The target is the protein GrpE from Gottschalkiaceae.

Target sequence: MTDIEKEEIIESEEETAEVEGEETVEATESPENSELEKLSAELEEAQNSKLRLQADFDNYRKRVEREKQSLINYAVEGMVSELLPVIDNFERALEVKEADFEGFYQGVEMIKNQFIEALKSQGLEEIEALDQPFDPNYHNAVSQMESEDHDSDIVVQVFQKGYKIKDKVVRPSMVVVSK

Starting minibinder: MSIFERLMEAFKTLAEALKGPPEESVKALEELLEVLEELLEEIPEEKKRYRDVAESMIQFTRGMIKIKRLQ

A model of the two together, with the target as the first chain:
């Protein structure tokens, strides 16, 4: 049923107009005036409920957008990690220097640098390792060796570069440390 | 064109494809992927270094397509 039922409420009449001072406002409660006040209150309540619902929907949309972005960032981190072996393959290829391959080396280096720049645009950073103090949060020591040029526990060689994204270690550097 | 020259042309195409808006990059990278796969089939097995570069470019191109599609 509908608002019509509310309109048919015949309770008191508006014309009683027996109003005195501040406490007598209600003395003018006629059926028509009371019905208008009831409908006005219901309208205000509906309008407030509409505003509340609109605000809740806007907050929901904002929350969903933040959750979506977080999932995208997480997925990108995983995809970047899967591309690190490609960079490693290029670095291995560049370790072999042959004179008859000079143009090839230059081309491979250009390709590697472009791939690294593309990954940097996604937040990739190389972990500093060579000549740095060993840090087990960022480095994985695979062996040790004597070095006259370094104090103990300094990274003296890097076997495999490590990487991080926004301070999250994707892969530690594989290193040799001084004794 | 030599195998080396074809690889360098593919690299230049890849570099350009990465610069555009994500939607345009994805389309260009998908087209490049087909070119690279065809090139890999034409590289003789004894040219291991050129095959390794082509395979690496294919793997990287596929990865960037996935990333660009999320953006």
């Amino acid at each position: 049923m509908t608002d019509i039922e509310k309109e048919e409420i015949i309770e008191s009449e508006e014309e009683t107009a027996e109003v005195e001072g501040e406490e007598t406002v209600e003395a003018t409660e006629s059926p028509e005036n009371s019905e208008l006040e009831k409908l006005s209150a219901e309208l205000e309540e509906a309008q407030n409920s509409k505003l509340r619902l609109q605000a809740d929907f806007d907050n929901y949309r904002k929350r969903v957008e933040r959750e979506k972005q977080s999932l995208i960032n997480y997925a990108v981190e995983g995809m970047v990690s899967e591309l690190l072996p490609v960079i490693d393959n290029f670095e291995r290829a560049l370790e072999v220097k042959e004179a008859d391959f000079e143009g090839f080396y230059q081309g491979v280096e250009m390709i590697k640098n472009q791939f690294i720049e593309a990954l940097k645009s996604q937040g990739l950073e190389e972990i500093e390792a060579l000549d740095q103090p060993f840090d087990p949060n960022y480095h994985n020591a695979v062996s040790q060796m004597e070095s006259e040029d370094h104090d103990s526990d300094i990274v003296v060689q890097v076997f495999q570069k490590g990487y991080k994204i926004k301070d999250k270690v994707v892969r530690p550097s594989m290193v040799v440390v001084s004794k | 064109m030599s195998i080396f020259e074809r690889l360098m042309e593919a690299f230049k195409t890849l570099a350009e494809a990465l610069k555009g808006p994500p939607e345009e990059s994805v389309k260009a990278l998908e087209e490049l992927l087909e070119v690279l796969e065809e090139l890999l089939e034409e590289i003789p097995e004894e040219k291991k270094r050129y095959r390794d570069v082509a395979e690496s470019m294919i793997q990287f191109t596929r990865g960037m397509i996935k990333i660009k599609r999320l953006q």

Every structure and binding outcome described here is a computed prediction, not a measurement.

Problem: Is changing the binder's methionine 1 to proline and aspartate 52 to leucine predicted to improve on the starting design?

Solution: Yes, by a large margin, and this variant becomes the running best. Position 1 has no steady target contact before or after. In helix 3, Asp52 had none either, and Leu52 only grazes the target's Asn89, while the binder's Met8 loses the target's Met110. These contacts do not explain the gain, and neither replacement can take the credit alone.

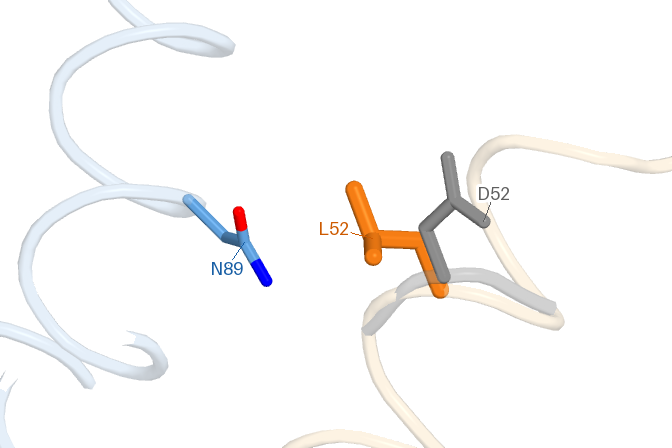
Aspartate 52 to leucine beside the target's Asn89, with the old side chain gray, the new one orange and target residues blue. In every panel, a dashed line is a polar contact in that particular model; the discussion ignores those that don't recur across predictions.

Problem: After changing the binder's arginine 49 to histidine, does predicted binding go down?

Solution: Yes, sharply. From helix 3, Arg49 forms a salt bridge with the target's Glu98, lies against Phe104 and hydrogen-bonds to Tyr105. With histidine, the binder cannot be placed reliably. A short, rigid ring probably cannot span these partners as a long, flexible side chain can.

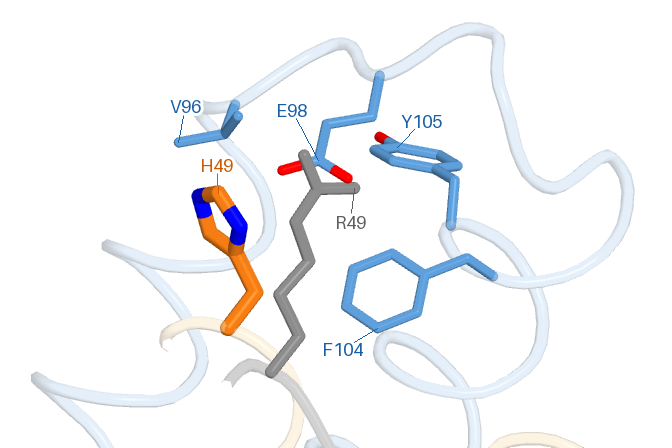
Arginine 49 to histidine, with the target's Val96, Glu98, Phe104 and Tyr105.

Problem: What would you expect from changing the binder's methionine 8 to phenylalanine?

Solution: A large predicted decline. Met8, in helix 1, rests on the target's Gly107, whereas Phe8 meets Leu94 instead. The binder's Phe11 loses the target's Met110, and Arg49 loses both its salt bridge and its hydrogen bond. Glycine lets a partner come very close, and a stiff ring may not fit where methionine does.

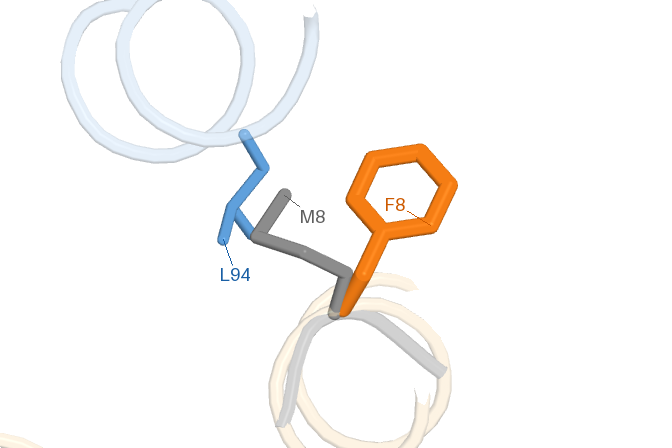
Methionine 8 to phenylalanine with the target's Leu94, the old binder laid onto the new pose.

Problem: Would changing the binder's phenylalanine 11 to arginine and lysine 66 to leucine improve on the running best?

Solution: No, it is a large predicted setback. In helix 1, Arg11 keeps the target's Met110 and Ile111 and trades packing against Gln114 for a backbone hydrogen bond. In helix 3, Leu66 touches the target's Met79, as lysine did. The binder shifts, however, separating its Ala15 from Gln114 and its Arg49 from Tyr105. Either replacement could be responsible.

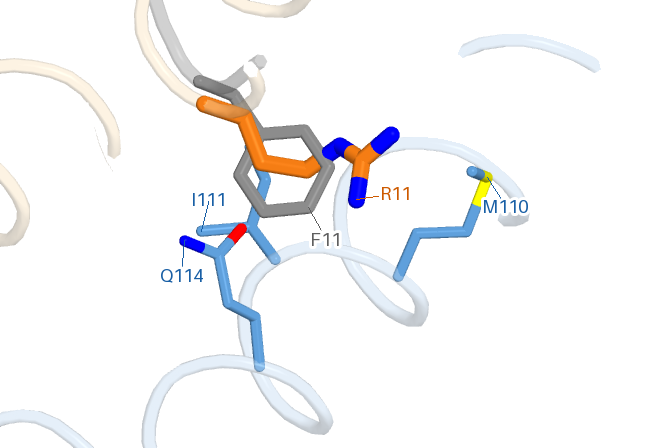
Phenylalanine 11 to arginine, with the target's Met110, Ile111 and Gln114.

Problem: Does predicted binding fall when the binder's arginine 49 goes to threonine and glutamine 71 to tyrosine?

Solution: Yes, steeply. No dependable pose remains, so Arg49's contacts and the hydrogen bond from the binder's terminal Gln71 to the target's Gln122 have no clear successors. Threonine's short reach is a plausible cause, given the histidine result, but this step cannot separate the two replacements.

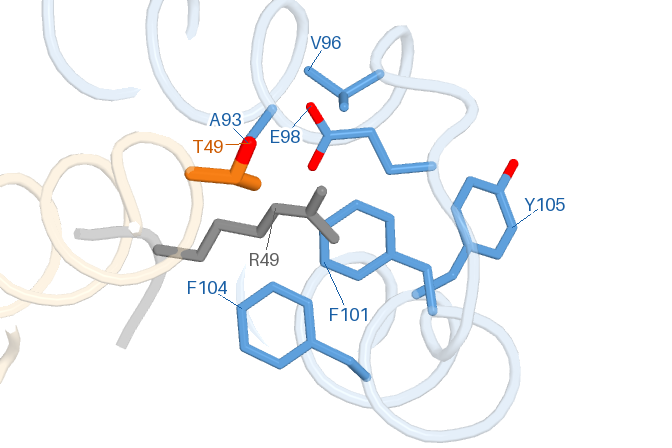
Arginine 49 to threonine, with the target's Ala93, Val96, Glu98, Phe101, Phe104 and Tyr105.

Problem: If you changed the binder's arginine 49 to valine and lysine 66 to valine, what would you anticipate?

Solution: A large predicted decline, again with the binder's placement uncertain. Valine at 49 is short and has no polar group to offer the target's Glu98 or Tyr105. Valine at 66 also shortens the side chain that lay along the target's Met79, so both may contribute.

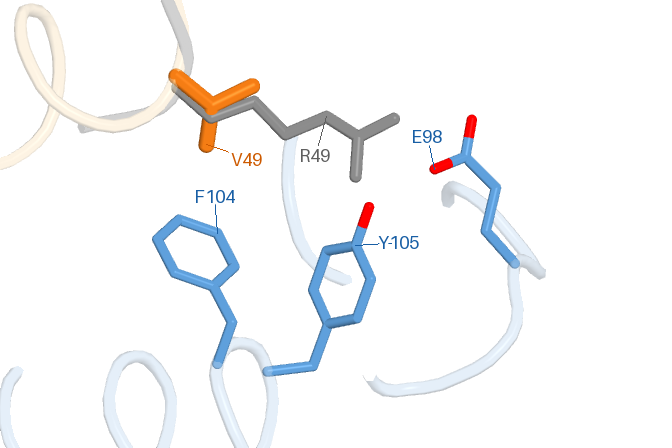
Arginine 49 to valine with the target's Glu98, Phe104 and Tyr105, the variant laid onto the earlier design's pose.

Problem: Would changing only the binder's lysine 66 to valine improve on the running best?

Solution: No, this is a large predicted setback too. Val66 still touches the target's Met79, and the binder's Arg49 and Leu52 gain packing against Val96 and Asn89. But its Ala15 loses Gln114, Phe60 loses Ala118, and Arg49 loses the bond to Tyr105. Lysine's length or charge may help seat helix 3. A pose survives here, suggesting that Val49 helped abolish it in the previous step.

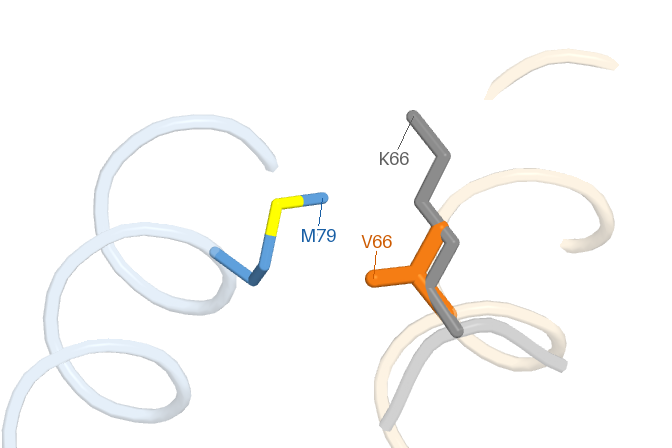
Lysine 66 to valine, beside the target's Met79.

Problem: After changing the binder's phenylalanine 60 to tyrosine and leucine 70 to tyrosine, does predicted binding weaken?

Solution: Yes, greatly. Phe60, in helix 3, sits among the target's Leu83, Phe115, Ala118 and Leu119. Tyr60 exchanges Ala118 for Val86 and hydrogen-bonds to the backbone of Phe115, while Tyr70 keeps leucine's contacts with the target's Ala75 and Met79. Packing grows elsewhere, though Arg49 loses its bond to Tyr105. The hydroxyl may suit this greasy pocket poorly, but Tyr70 could share the blame.

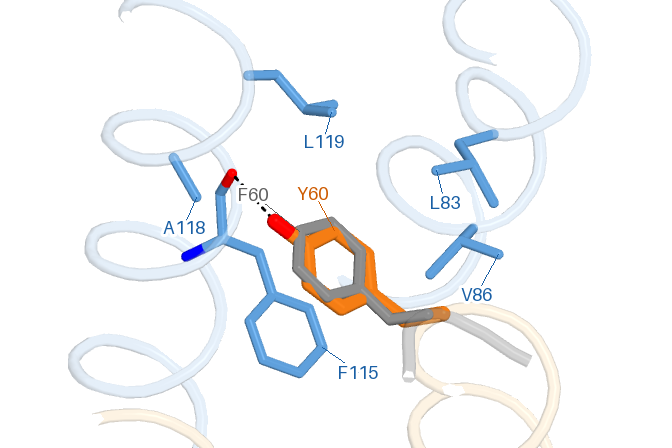
Phenylalanine 60 to tyrosine, with the target's Leu83, Val86, Phe115, Ala118 and Leu119.

Problem: What would you expect from changing the binder's phenylalanine 60 to leucine along with leucine 70 to tyrosine?

Solution: A predicted decline, milder than the previous one. Leu60 keeps the target's Phe115 but gives up Leu83, Ala118 and Leu119 for Val86 and Phe90. Tyr70 adds the target's Ile72. Helix 1 gains contacts around the target's Gly103, Phe104 and Gly107 and loses others at Met110, Gln114 and Phe115. Leucine seems better tolerated than tyrosine at 60, yet may underfill the pocket; Tyr70's own effect remains unknown.

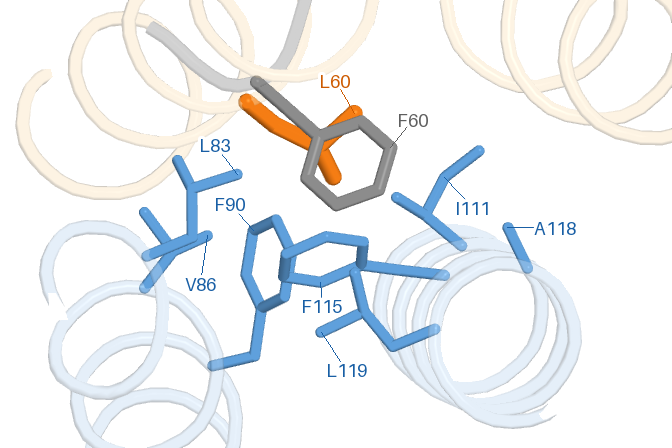
Phenylalanine 60 to leucine, with the target's Leu83, Val86, Phe90, Ile111, Phe115, Ala118 and Leu119.

Problem: Would changing the binder's phenylalanine 11 to asparagine improve on the running best?

Solution: Yes, it is a predicted improvement and becomes the new running best. Phe11 lay against the target's Met110, Ile111 and Gln114. Asn11 keeps Ile111, releases Met110 and hydrogen-bonds to Gln114. A compact amide probably suits this polar neighbor better than a bulky side chain does. Arg49 loses its bond to the target's Tyr105, so that bond appears dispensable.

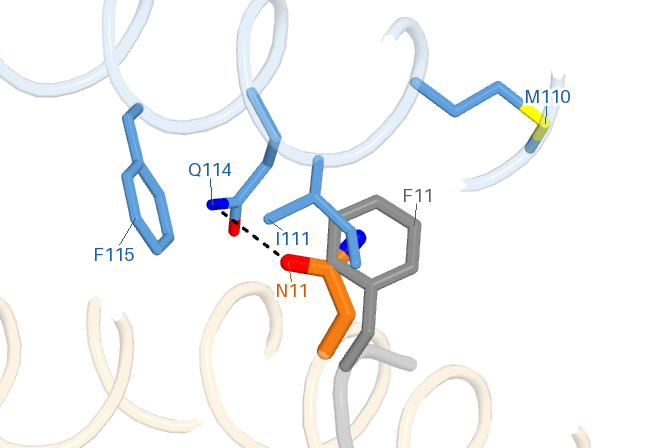
Phenylalanine 11 to asparagine, with the target's Met110, Ile111, Gln114 and Phe115.

Problem: Does predicted binding drop when the binder's leucine 14 goes to isoleucine and leucine 70 to lysine?

Solution: Yes, it drops. Position 14, in helix 1, still meets the target's Phe115, and position 70 still meets Met79, so the contacts do not account for the loss. Isoleucine's different branching or lysine's charge beside a nonpolar surface might matter.

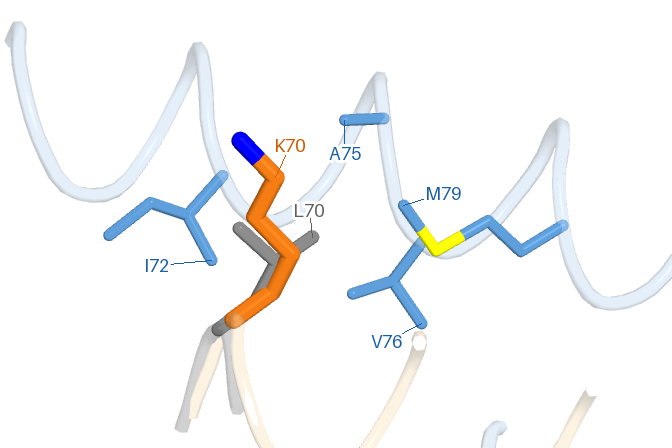
Leucine 70 to lysine, with the target's Ile72, Ala75, Val76 and Met79.

Problem: If you changed the binder's glutamine 59 to glutamate, what would you anticipate?

Solution: A predicted decline. Both side chains lie against the target's Val86 from helix 3, and Arg49 even gains packing against Glu98. With shape nearly unchanged, charge is the likely cause: a carboxylate is costly beside valine and may be repelled by the target's Glu82.

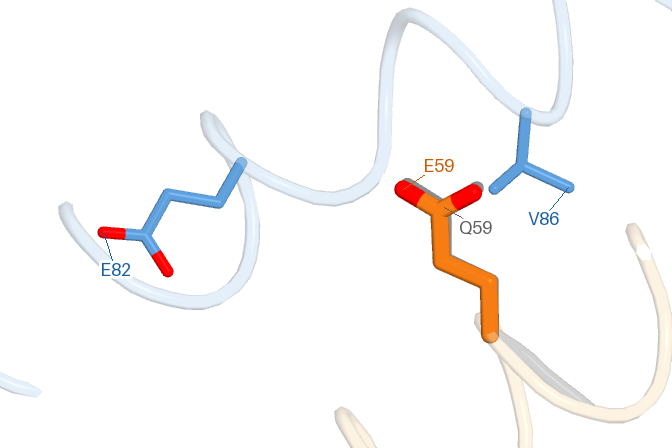
Glutamine 59 to glutamate, with the target's Glu82 and Val86.

Problem: Would changing the binder's serine 56 to threonine and glycine 63 to alanine improve on the running best?

Solution: No, it is a large predicted setback. Thr56 keeps the target's Phe90 and adds Val86, and Ala63 presses on Leu83, which glycine only brushed. The binder's Gln59, however, loses Val86. The added bulk may crowd this closely fitted face of helix 3, although neither replacement is tested alone.

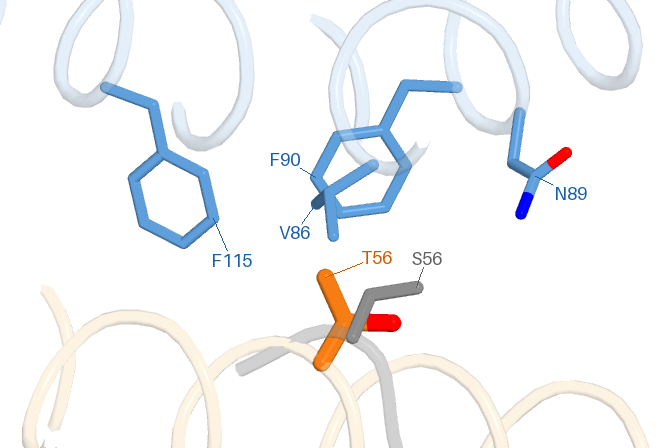
Serine 56 to threonine, with the target's Val86, Asn89, Phe90 and Phe115.

Problem: After changing the binder's arginine 49 to glutamine, does predicted binding go down?

Solution: No, it stays about level, and the running best keeps arginine. Gln49 gives up the salt bridge but lies against the target's Glu98 and Phe104 and hydrogen-bonds to Tyr105. Together with the histidine, threonine and valine steps, made before Asn11 was adopted, this suggests that flexible reach and a polar tip matter more than charge.

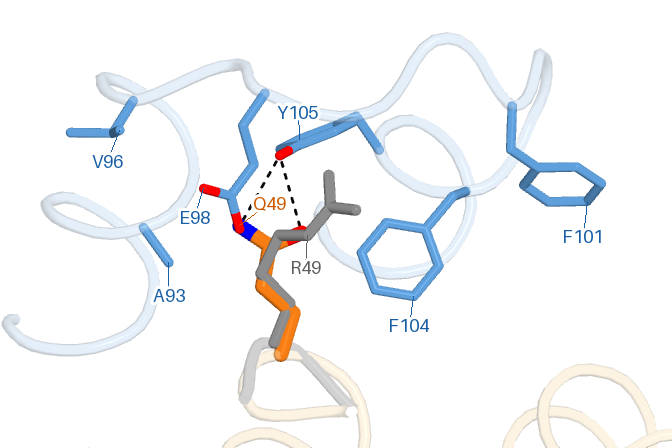
Arginine 49 to glutamine, with the target's Ala93, Val96, Glu98, Phe101, Phe104 and Tyr105.

Problem: What would you expect from changing the binder's methionine 8 to tyrosine and glutamine 59 to alanine?

Solution: A large predicted decline. In the running best, Met8 covers the target's Gly107, Met110 and Ile111, but Tyr8 keeps only Met110. Ala59 scarcely reaches the target's Leu83 and Val86. Both sites lose packing, so the blame cannot be assigned, though tyrosine leaves Gly107 just as phenylalanine did.

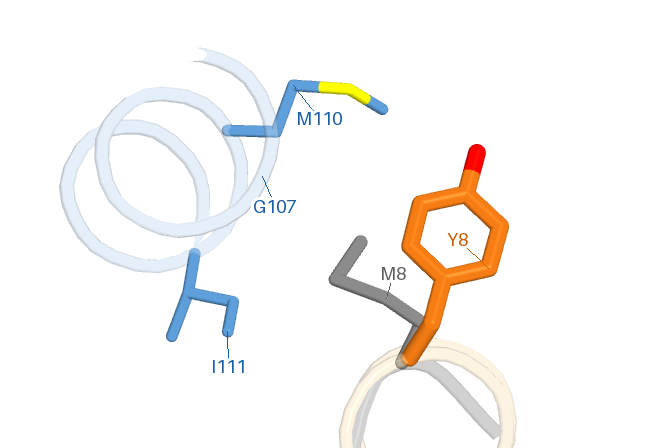
Methionine 8 to tyrosine, with the target's Gly107, Met110 and Ile111.

Problem: Would changing the binder's glycine 63 to leucine and glutamine 71 to tyrosine improve on the running best?

Solution: No, it is a predicted setback. Leu63 reaches the target's Met79 and Leu83, and Tyr71 keeps the hydrogen bond to Gln122 while joining the binder's Leu70 against Ile72. In exchange, the binder's Ala15 loses Gln114, Gln59 loses Val86, and Ile67 loses Met79. Both variants that enlarge position 63 break the Gln59 contact, hinting that a side chain there displaces its neighbors.

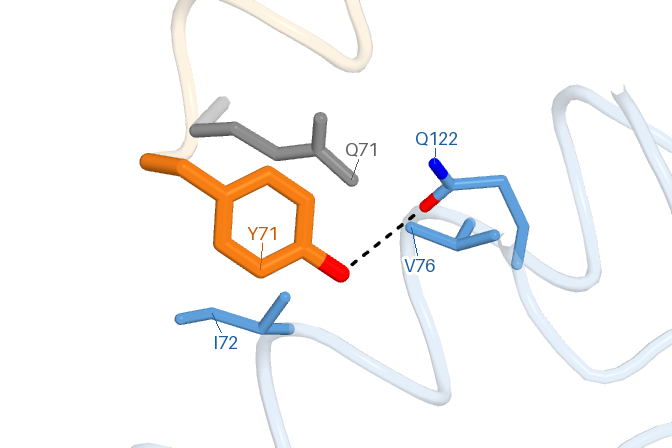
Glutamine 71 to tyrosine, with the target's Ile72, Val76 and Gln122.

The best design overall carries methionine 1 to proline, aspartate 52 to leucine and phenylalanine 11 to asparagine. It is predicted to bind far better than the start, with a confidently modelled interface.

Its sequence: PSIFERLMEANKTLAEALKGPPEESVKALEELLEVLEELLEEIPEEKKRYRLVAESMIQFTRGMIKIKRLQ

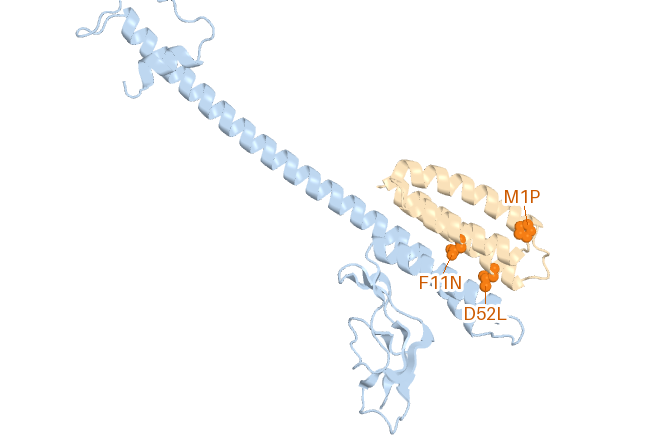
The whole final complex, with the target pale blue, the binder pale orange and the side chains that differ from the start as orange spheres.

The predictions favor a binder that lays two helices along GrpE's largely nonpolar helical surface. In helix 1, they favor flexible methionine at 8 over the target's Gly107, Met110 and Ile111, and a small amide at 11 to bond with Gln114. The binder's Phe4, Leu14 and Ala15 complete that face.

In helix 3, they favor a long polar residue at 49, arginine or glutamine, by the target's Glu98 and Phe104. They also favor neutral glutamine at 59 against Val86 and lysine at 66 along Met79. With less certainty, since the evidence comes from paired replacements, they favor proline at 1, leucine at 52, small residues at 56 and 63, phenylalanine at 60 in the pocket around the target's Phe115, and leucine at 70.

The predictions disfavor aromatic rings at 8, short side chains at 49, negative charge at 59 and valine at 66. Added bulk that gains new contacts at the expense of existing ones also tends to fare poorly.